# Editing a minibinder against trichodiene synthase

The target is trichodiene synthase from Cytospora mali.

Target sequence: MLEERAEFRSMMPTSGGHCWPRYFREKEGIAEAYAYFTFPKAKYPDLSMFLEAIPDMSRVINMVNDILSFYKEEMAGVQKNYIRQRAGYEDREVTAVLKSVAKECIEACKRIENVLEGREPYKKAWLSHLHGYLHMHRATARYKLHEIGLGEKSCVISSLTKESFGPLE

Starting minibinder: EEEEEEEEEEEEEDDEEIEKLTKEQEEAEDIFIEILERLLIGPDMSEEEAEELFEKLDEAFDNGSERYNKIREIRRRMRRRRKK

Modelled complex:
């Protein structure tokens, strides 16, 4: 909704607004829900085991997507991606921002593991969830490559992945 | 007639180059995912192993940027031809 406004599309970066890209990315809200999907209450009822890590888990989910989607979005002419937006606010080269985001993602994963240390069922759940998330991206990419000769079937995989991902229990 | 044939040939060559570069980047996505999986999820690694993976990641980013810039240049060239 906000991103559909003409005022938002024409908004020019101001150096004092450098916190805006991360704030906006986090406010989209989808990554936090995906982080909670790691720990269904029936199997992982103790919120105190993982709640401190939810901010970093949300960041990792967003950053992995932003890294893996960047070139496809740029090649398609889409300029609303986090990497480009952040580069504009920081007045940095896009590649330098990509490298920074990758390092921040790794550091966030280390903090998550620190929170989950000694909490093996919850740590295993997170690592399995992240592994599944990365393989979802890989499966989508490989299915698209296979589909180059077949046409329009990449949409079907995306639909099935959404349904499968939702009921991860 | 000869000019039209040359323009069609140039457009076809540009389309083929864009398709080639796009396919290369899609294949390179496996490299990103593989490195990220090892760095984010994998078992403990030595400092030397981590540095090696970071270097590969940096190289993958640089290669992707090079492909992106080439595609942008080709598309600018195609737009200029179509304006004439």
């Amino acid at each position: 909704m906000l991103e559909e406004r003409a005022e938002f599309r024409s908004m020019m970066p101001t150096s004092g607004g450098h916190c805006w890209p991360r704030y906006f990315r986090e406010k989209e809200g989808i990554a936090e829900a995906y982080a909670y999907f790691t720990f269904p209450k029936a199997k992982y009822p103790d919120l105190s085991m993982f709640l401190e890590a939810i901010p970093d888990m949300s960041r990792v989910i967003n950053m992995v997507n932003d890294i893996l989607s960047f070139y496809k979005e740029e090649m398609a002419g889409v300029q609303k991606n986090y990497i480009r937006q952040r580069a504009g606010y920081e007045d940095r080269e896009v590649t330098a921002v990509l490298k920074s985001v990758a390092k921040e993602c790794i550091e966030a994963c280390k903090r998550i593991e620190n929170v989950l240390e000694g909490r093996e069922p919850y740590k295993k759940a997170w690592l399995s969830h992240l592994h599944g998330y990365l393989h979802m991206h890989r499966a989508t990419a490989r299915y698209k490559l296979h589909e180059i000769g077949l046409g329009e079937k990449s949409c079907v995989i995306s639909s099935l992945t959404k349904e499968s991902f939702g009921p991860l229990e | 007639e000869e000019e039209e044939e040359e323009e069609e040939e140039e457009e076809e060559e540009d389309d083929e180059e864009i398709e080639k570069l796009t396919k290369e980047q899609e294949e390179a996505e496996d490299i990103f995912i593989e490195i990220l999986e090892r760095l984010l999820i994998g078992p403990d690694m030595s400092e030397e192993e981590a540095e090696e993976l970071f270097e590969k990641l940096d190289e993958a980013f640089d290669n992707g940027s090079e492909r992106y810039n080439k595609i942008r240049e080709i598309r600018r060239r195609m737009r200029r031809r179509r304006k004439k």

Every structure and every statement about binding here comes from computation, with no experimental measurement behind it.

## Trial 1: Q25V, E34Q and D58G

On the binder's first helix, Gln25 lies against target Tyr71 and Met75, and Glu34 grazes target Arg138. On its second helix, Asp58 rests against target Lys99. They become valine, glutamine and glycine, respectively.

The variant ranks worse than the starting design and cannot be placed reliably on the target. Removing acids near basic residues may cost attraction, and glycine may loosen the helix, but the effects cannot be separated.

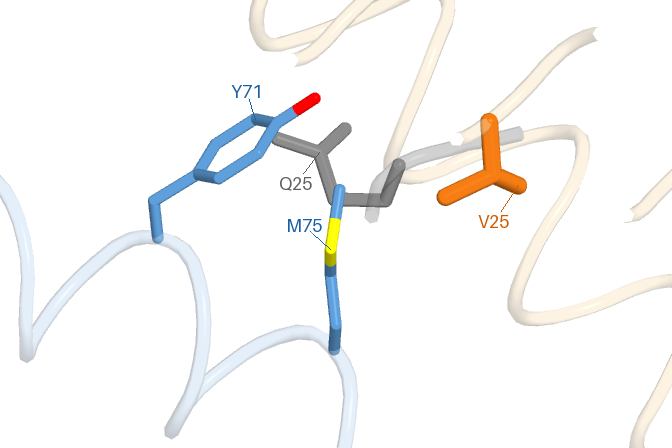
Q25V beside target Tyr71 and Met75, with the old side chain gray, the new one orange and target residues blue. Here and below, any dashes link polar atoms that lie close in one sampled model; the description keeps to bonds found in a majority of the models.

## Trial 2: E37Q

Binder Glu37 hydrogen-bonds to target His131 and His135, touches Leu134 and forms a salt bridge with Arg138. Glutamine keeps its shape and removes its charge.

Predicted affinity is essentially unchanged, so the starting design stays. Gln37 still touches target His131 and Leu134, without the hydrogen bonds or salt bridge. Those polar links apparently add little, perhaps because they only just repay the cost of stripping water from a carboxylate.

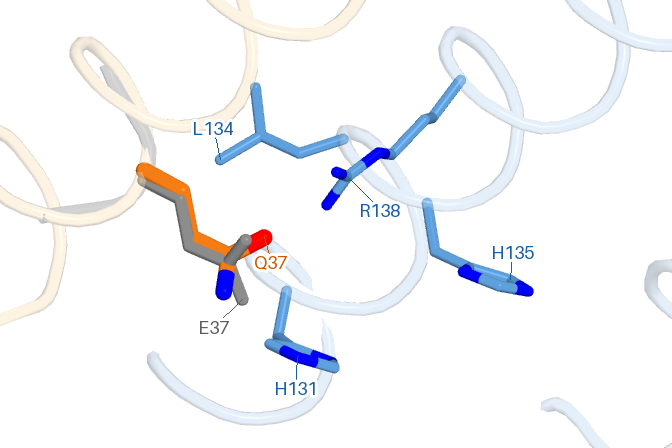
E37Q with target His131, Leu134, His135 and Arg138.

## Trial 3: E26L, L40V and I41T

Binder Glu26, which has no steady partner, becomes leucine. Leu40, against target Cys105, Ile106 and Cys109, shortens to valine. Ile41, against target Leu130, His131 and Leu134, becomes threonine.

This scores about level with the starting design and is not kept. Leu26 reaches target Ala141 and Leu145, Val40 meets target Leu127 and Leu130, and Thr41 retains only target His131. The binder also shifts, breaking the salt bridge from its Glu29 to target Lys72. Gains and losses may cancel.

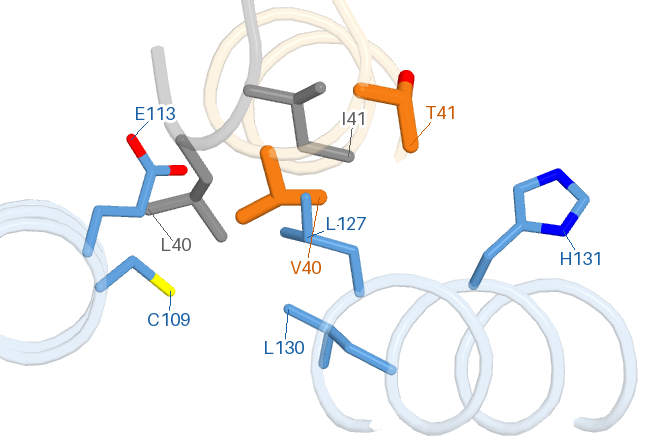
L40V and I41T near target Leu127, Leu130 and His131, with the old binder overlaid on the new pose.

## Trial 4: I33S, E34Y and E37I

Binder Ile33, nestled among target Leu68, Leu134, His137 and Arg138, becomes serine. Glu34 and Glu37, respectively brushing and salt-bridging target Arg138, become tyrosine and isoleucine.

Predicted affinity falls sharply, and no dependable binding mode emerges. Since the charge of Glu37 alone seemed dispensable, likelier causes are the lost hydrophobic bulk at 33, a poor fit of the new side chains, or losing both acids together.

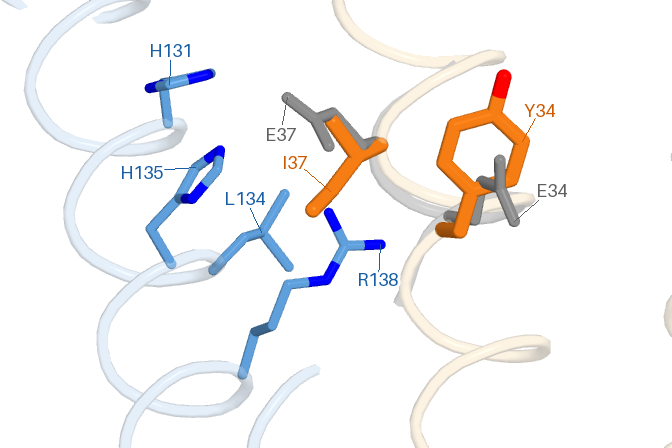
E34Y and E37I, overlaid on the earlier pose, near target His131, His135 and Arg138.

## Trial 5: E29R, F32L and E37K

Binder Glu29 and Glu37, paired with target Lys72 and Arg138 respectively, both turn positive. Phe32, which leans on target Tyr71, becomes leucine.

The result scores far below the starting design, and its position on the target is uncertain. Repulsion is a plausible cause, since both new cations would face basic residues, though losing the ring at 32 may contribute.

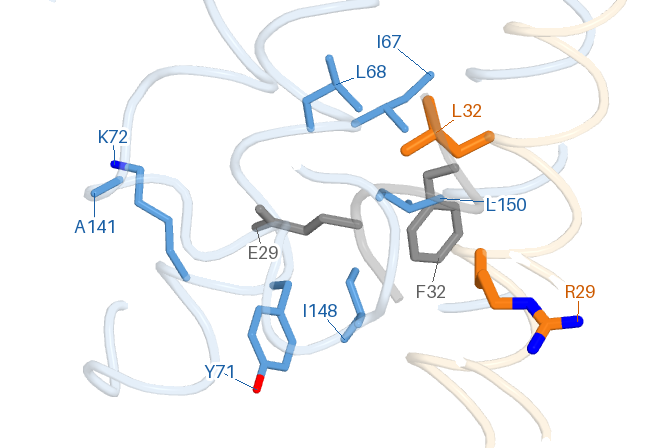
F32L and E29R with target Leu68, Tyr71 and Lys72.

## Trial 6: F61W

Binder Phe61 sits among target Ile67, Leu98, Lys99 and Ala102 and has a backbone hydrogen bond with target Tyr71. Tryptophan puts a larger ring system there.

This single edit ranks worse, and the model no longer settles on a clear complex. The pocket probably suits a phenyl ring and has little room for an indole.

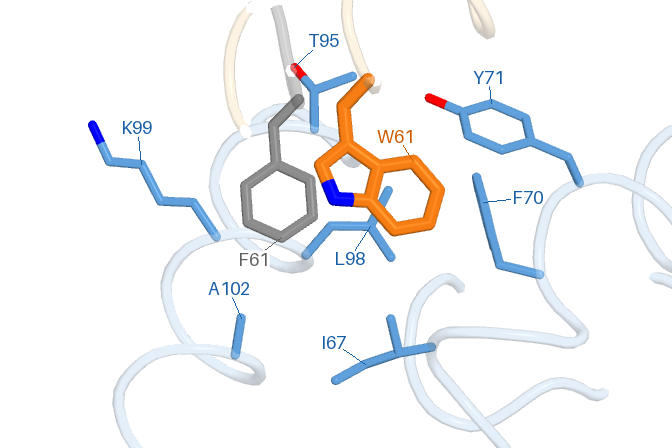
F61W among target Ile67, Tyr71, Leu98, Lys99 and Ala102.

## Trial 7: E26L, L40V and I71V

The unpartnered binder Glu26 again becomes leucine, and Leu40, on target Cys105, Ile106 and Cys109, again becomes valine. Binder Ile71, touching target Met75, is also trimmed to valine.

Predicted affinity rises, making this the best design so far, and all three edits carry forward. Leu26 lies against target Ala141, Lys144 and Leu145, Val40 against target Cys109 and Leu130, and Val71 against target Tyr71 and Met75. Binder Glu19 and Lys23 reach target Ile148 and Leu145, and binder Arg72 pairs with target Glu74. A longer nonpolar contact along the first helix may help. Comparison with trial 3 suggests that keeping Ile41, adding Val71, or both also matters.

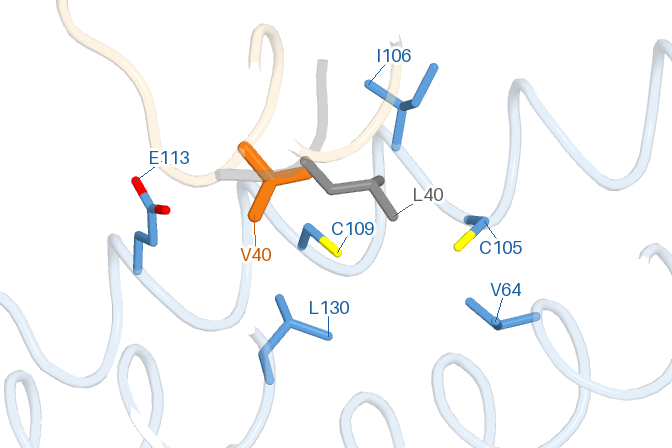
L40V with target Cys105, Ile106, Cys109 and Leu130.

## Trial 8: F32Y

In the best design so far, binder Phe32 contacts target Ile67 and Leu68. The edit adds a hydroxyl to its ring.

The variant scores above that design, and Tyr32 is kept. Its ring now lies against target Leu68 and Tyr71. Binder Ser65 and Tyr68 gain hydrogen bonds with target Tyr71 and Glu74, and binder Leu26 reaches target Lys72, although binder Arg72 loses its salt bridge. The hydroxyl has no evident bonding partner on the target, so the benefit may come from a small resettling of both helices.

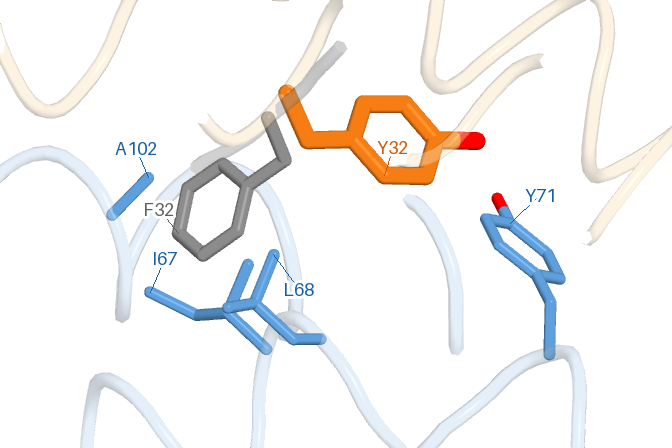
F32Y with target Ile67, Leu68, Tyr71 and Ala102.

## Trial 9: E29F, I33F and S65K

Phenylalanine replaces both binder Glu29, which touches target Leu68 and pairs with Lys72, and binder Ile33, which meets target Leu68, His137 and Arg138. Binder Ser65, hydrogen-bonded to target Tyr71 and Thr95, becomes lysine.

The combination ranks far worse than the best design so far and gives no trustworthy contacts. It removes a salt bridge and puts a long side chain where serine fits closely, and either could be responsible.

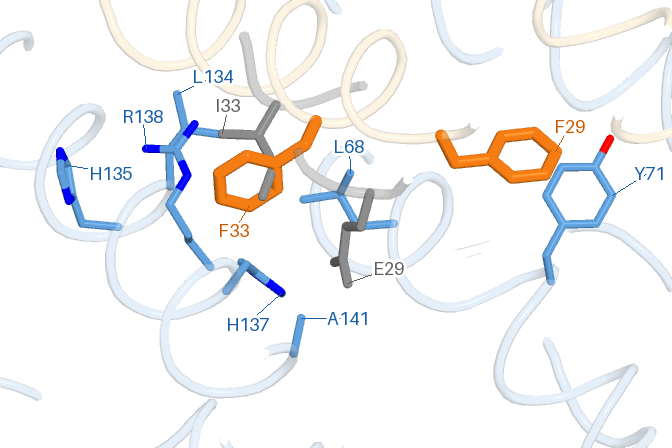
E29F and I33F, overlaid on the earlier pose, near target Leu68, His137 and Arg138.

## Trial 10: V40R, D58S and V71A

Binder Val40, between target Cys109 and Leu130, becomes arginine. Asp58, beside target Lys99, becomes serine, and Val71, on target Met75, becomes alanine.

There is a large fall in predicted affinity, with the binder's placement unresolved. I would suspect arginine first, because burying a long, charged side chain in a nonpolar patch is costly, but the other edits may also remove useful contact.

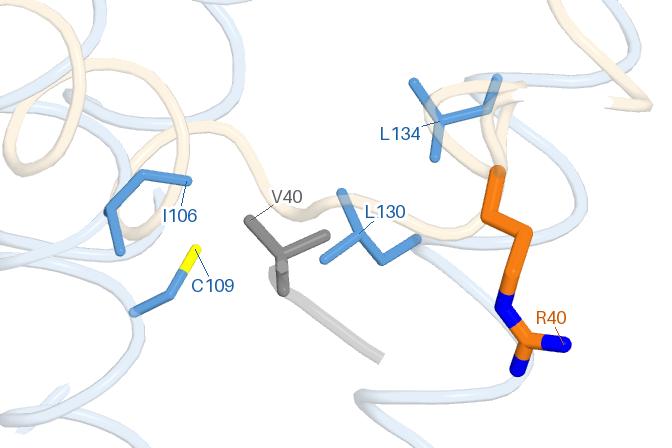
V40R, overlaid on the earlier pose, near target Ile106, Cys109 and Leu130.

## Trial 11: L26F, I33Y and F54M

Binder Leu26, touching target Lys72, Ala141, Lys144 and Leu145, becomes phenylalanine. Ile33, against target Leu68, His137 and Arg138, becomes tyrosine. Phe54, on target Lys103 and Ile106, becomes methionine.

Together they rank better, and all three join the best design so far. Phe26 contacts target Lys72 and Ile148, Tyr33 lies against target Arg138, and Met54 keeps its predecessor's partners. Binder Glu19, Lys23 and Tyr32 loosen from target Ile148, Leu145 and Leu68, respectively, so the contacts alone do not explain the gain. Aromatic rings beside lysine and arginine can be favorable, but no single edit can take the credit.

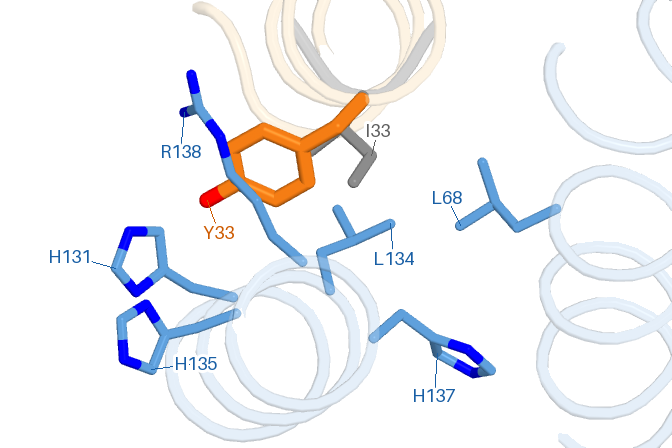
I33Y with target Leu68, Leu134, His137 and Arg138.

## Trial 12: E29F, A50R and F61Y

Binder Glu29, the partner of target Lys72, becomes phenylalanine, while Ala50, with no lasting target contact, becomes arginine. Phe61 gains a hydroxyl in the pocket formed by target Ile67, Leu98, Lys99 and Ala102.

This variant scores far below the best design so far, and its modelled complex is too uncertain to read. The missing salt bridge and a polar group in a largely greasy pocket are both reasonable suspects.

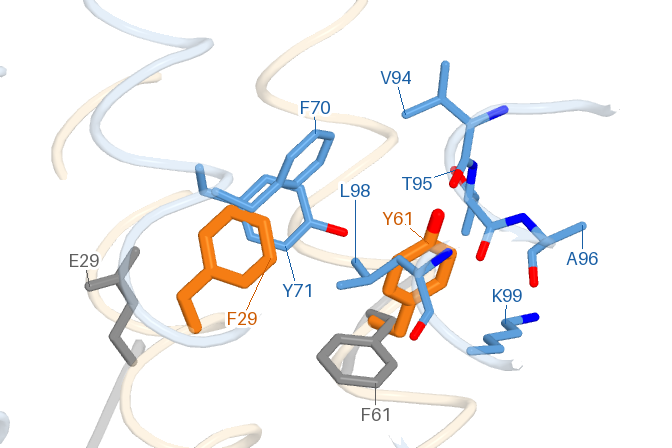
F61Y and E29F, overlaid on the earlier pose, with target Tyr71, Leu98 and Lys99.

## Trial 13: E29K, E34N and L36Y

Binder Glu29 pairs with target Lys72, and Glu34 now pairs with target Arg138. They become lysine and asparagine. Leu36, currently without a steady partner, becomes tyrosine.

Predicted affinity falls steeply, and no convincing arrangement is found. Losing both salt bridges while setting lysine against lysine probably hurts, and the bulk of Tyr36 could add to the problem.

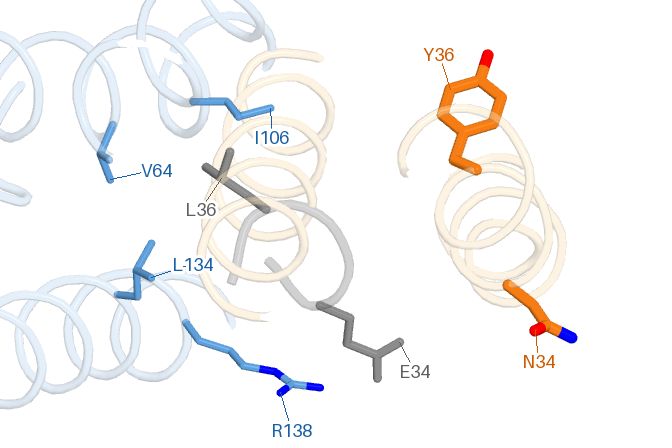
L36Y and E34N, overlaid on the earlier pose, near target Val64, Leu134 and Arg138.

## Trial 14: K23E, I41T and F61Y

Binder Lys23, just brushing target Leu145, becomes glutamate. Ile41, on target Leu130 and His131, becomes threonine. Phe61, in its pocket by target Leu98 and Ala102, again becomes tyrosine.

The design ranks far worse, although this time its contacts can be read. Tyr61 touches target Ile67, Tyr71 and Leu98 and keeps the backbone hydrogen bond, but loses target Lys99 and Ala102. Thr41 holds only target Leu130, Glu23 has no steady partner, and binder Phe26 and Glu27 lose their packing. With Glu29 retained, the result adds to the suspicion that hydroxyls suit position 61 or 41 poorly, without isolating either.

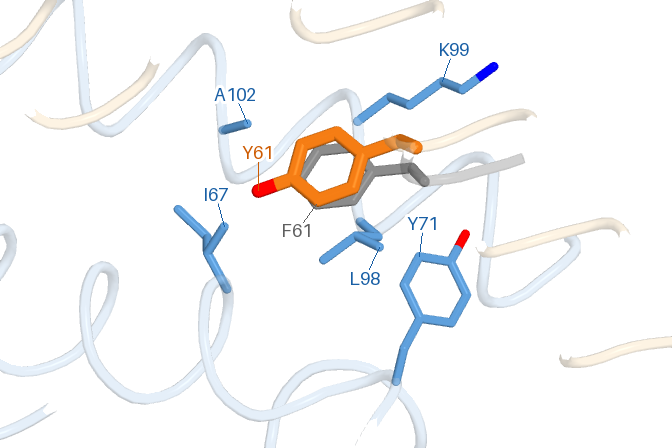
F61Y among target Ile67, Tyr71, Leu98, Lys99 and Ala102.

## Trial 15: I41Y, D62R and G64V

Tyrosine replaces binder Ile41, which rests on target Leu130 and His131. Arginine replaces Asp62, salt-bridged to target Lys99, and valine replaces Gly64, which skims target Tyr71.

The variant scores far below the best design so far, with no well-defined placement. Arg62 would probably repel target Lys99, and the larger side chains at 41 and 64 may crowd the interface.

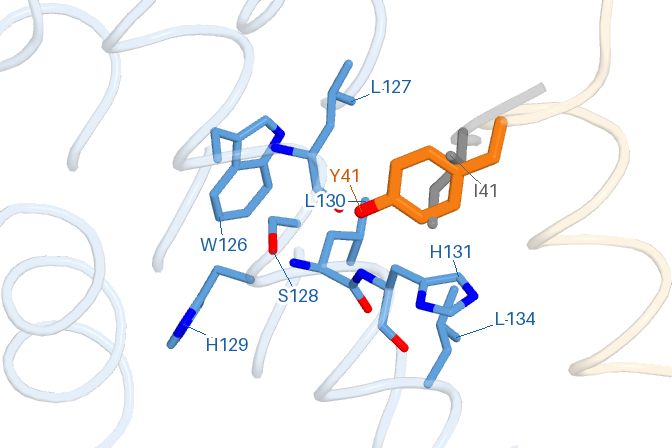
I41Y, overlaid on the earlier pose, near target Leu127, Leu130, His131 and Leu134.

## Trial 16: E19W, L21I and E29W

Binder Glu19 and Leu21 make only glancing contact with target Ile148 and Met75, and become tryptophan and isoleucine. Glu29, paired with target Lys72, also becomes tryptophan.

Predicted affinity falls a long way, leaving no reliable complex to inspect. Because the other two positions are peripheral, replacing Glu29 with a bulky neutral ring is the likeliest cause.

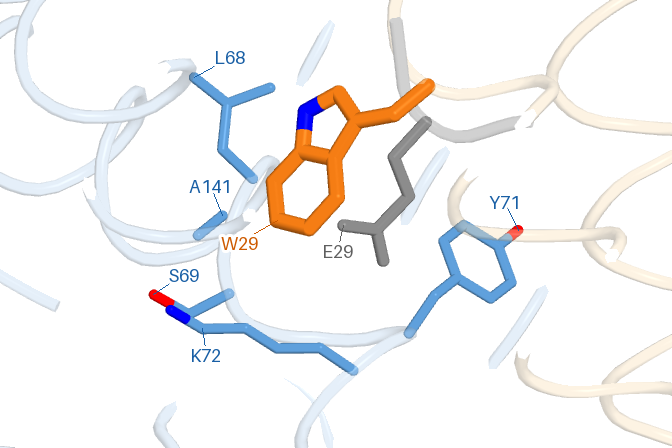
E29W with target Leu68, Tyr71 and Lys72.

## The final design

The best design overall comes from trial 11 and ranks far better than the start, with a confidently predicted interface. Its net edits are E26F, F32Y, I33Y, L40V, F54M and I71V.

Final sequence: EEEEEEEEEEEEEDDEEIEKLTKEQFEAEDIYYEILERLVIGPDMSEEEAEELMEKLDEAFDNGSERYNKVREIRRRMRRRRKK

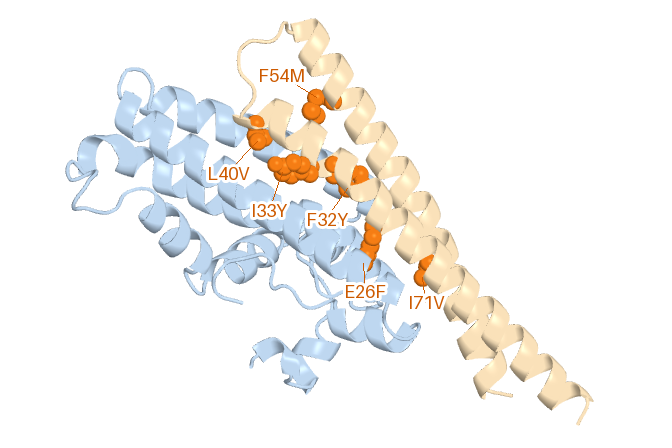
The whole final complex, with the target pale blue, the binder pale orange and side chains that differ from the start as orange spheres.

## What this target wants from a binder

The predictions favor two helices with closely fitted hydrophobic side chains, flanked by acids. On the second helix, they prefer phenylalanine at binder position 61, among target Ile67, Leu98, Lys99 and Ala102. Nearby, the small binder Ser65 hydrogen-bonds to target Tyr71 and Thr95, and binder Tyr68 to target Glu74, Gln79 and Arg84. Nonpolar Met54 and Val71 cover target Ile106 and Met75.

On the first helix, tyrosine at 32, against target Tyr71, is the only gain traced to a single edit. Aromatics at 26 and 33 and valine at 40 are favored as parts of combinations, with Val40 and Ile41 supplying compact aliphatic surface around target Leu130.

Binder Glu29, Asp30, Glu34 and Asp62 complement the target's Lys72, Arg138, Arg142 and Lys99. Every variant replacing Glu29 ranks far worse, though always with other edits present, whereas position 37 tolerates neutral glutamine. The predictions argue against tryptophan at 61 and, less directly, against tyrosine there, positive charges facing the target's basic residues, a long side chain at 65, and charged or polar replacements at 40 and 41.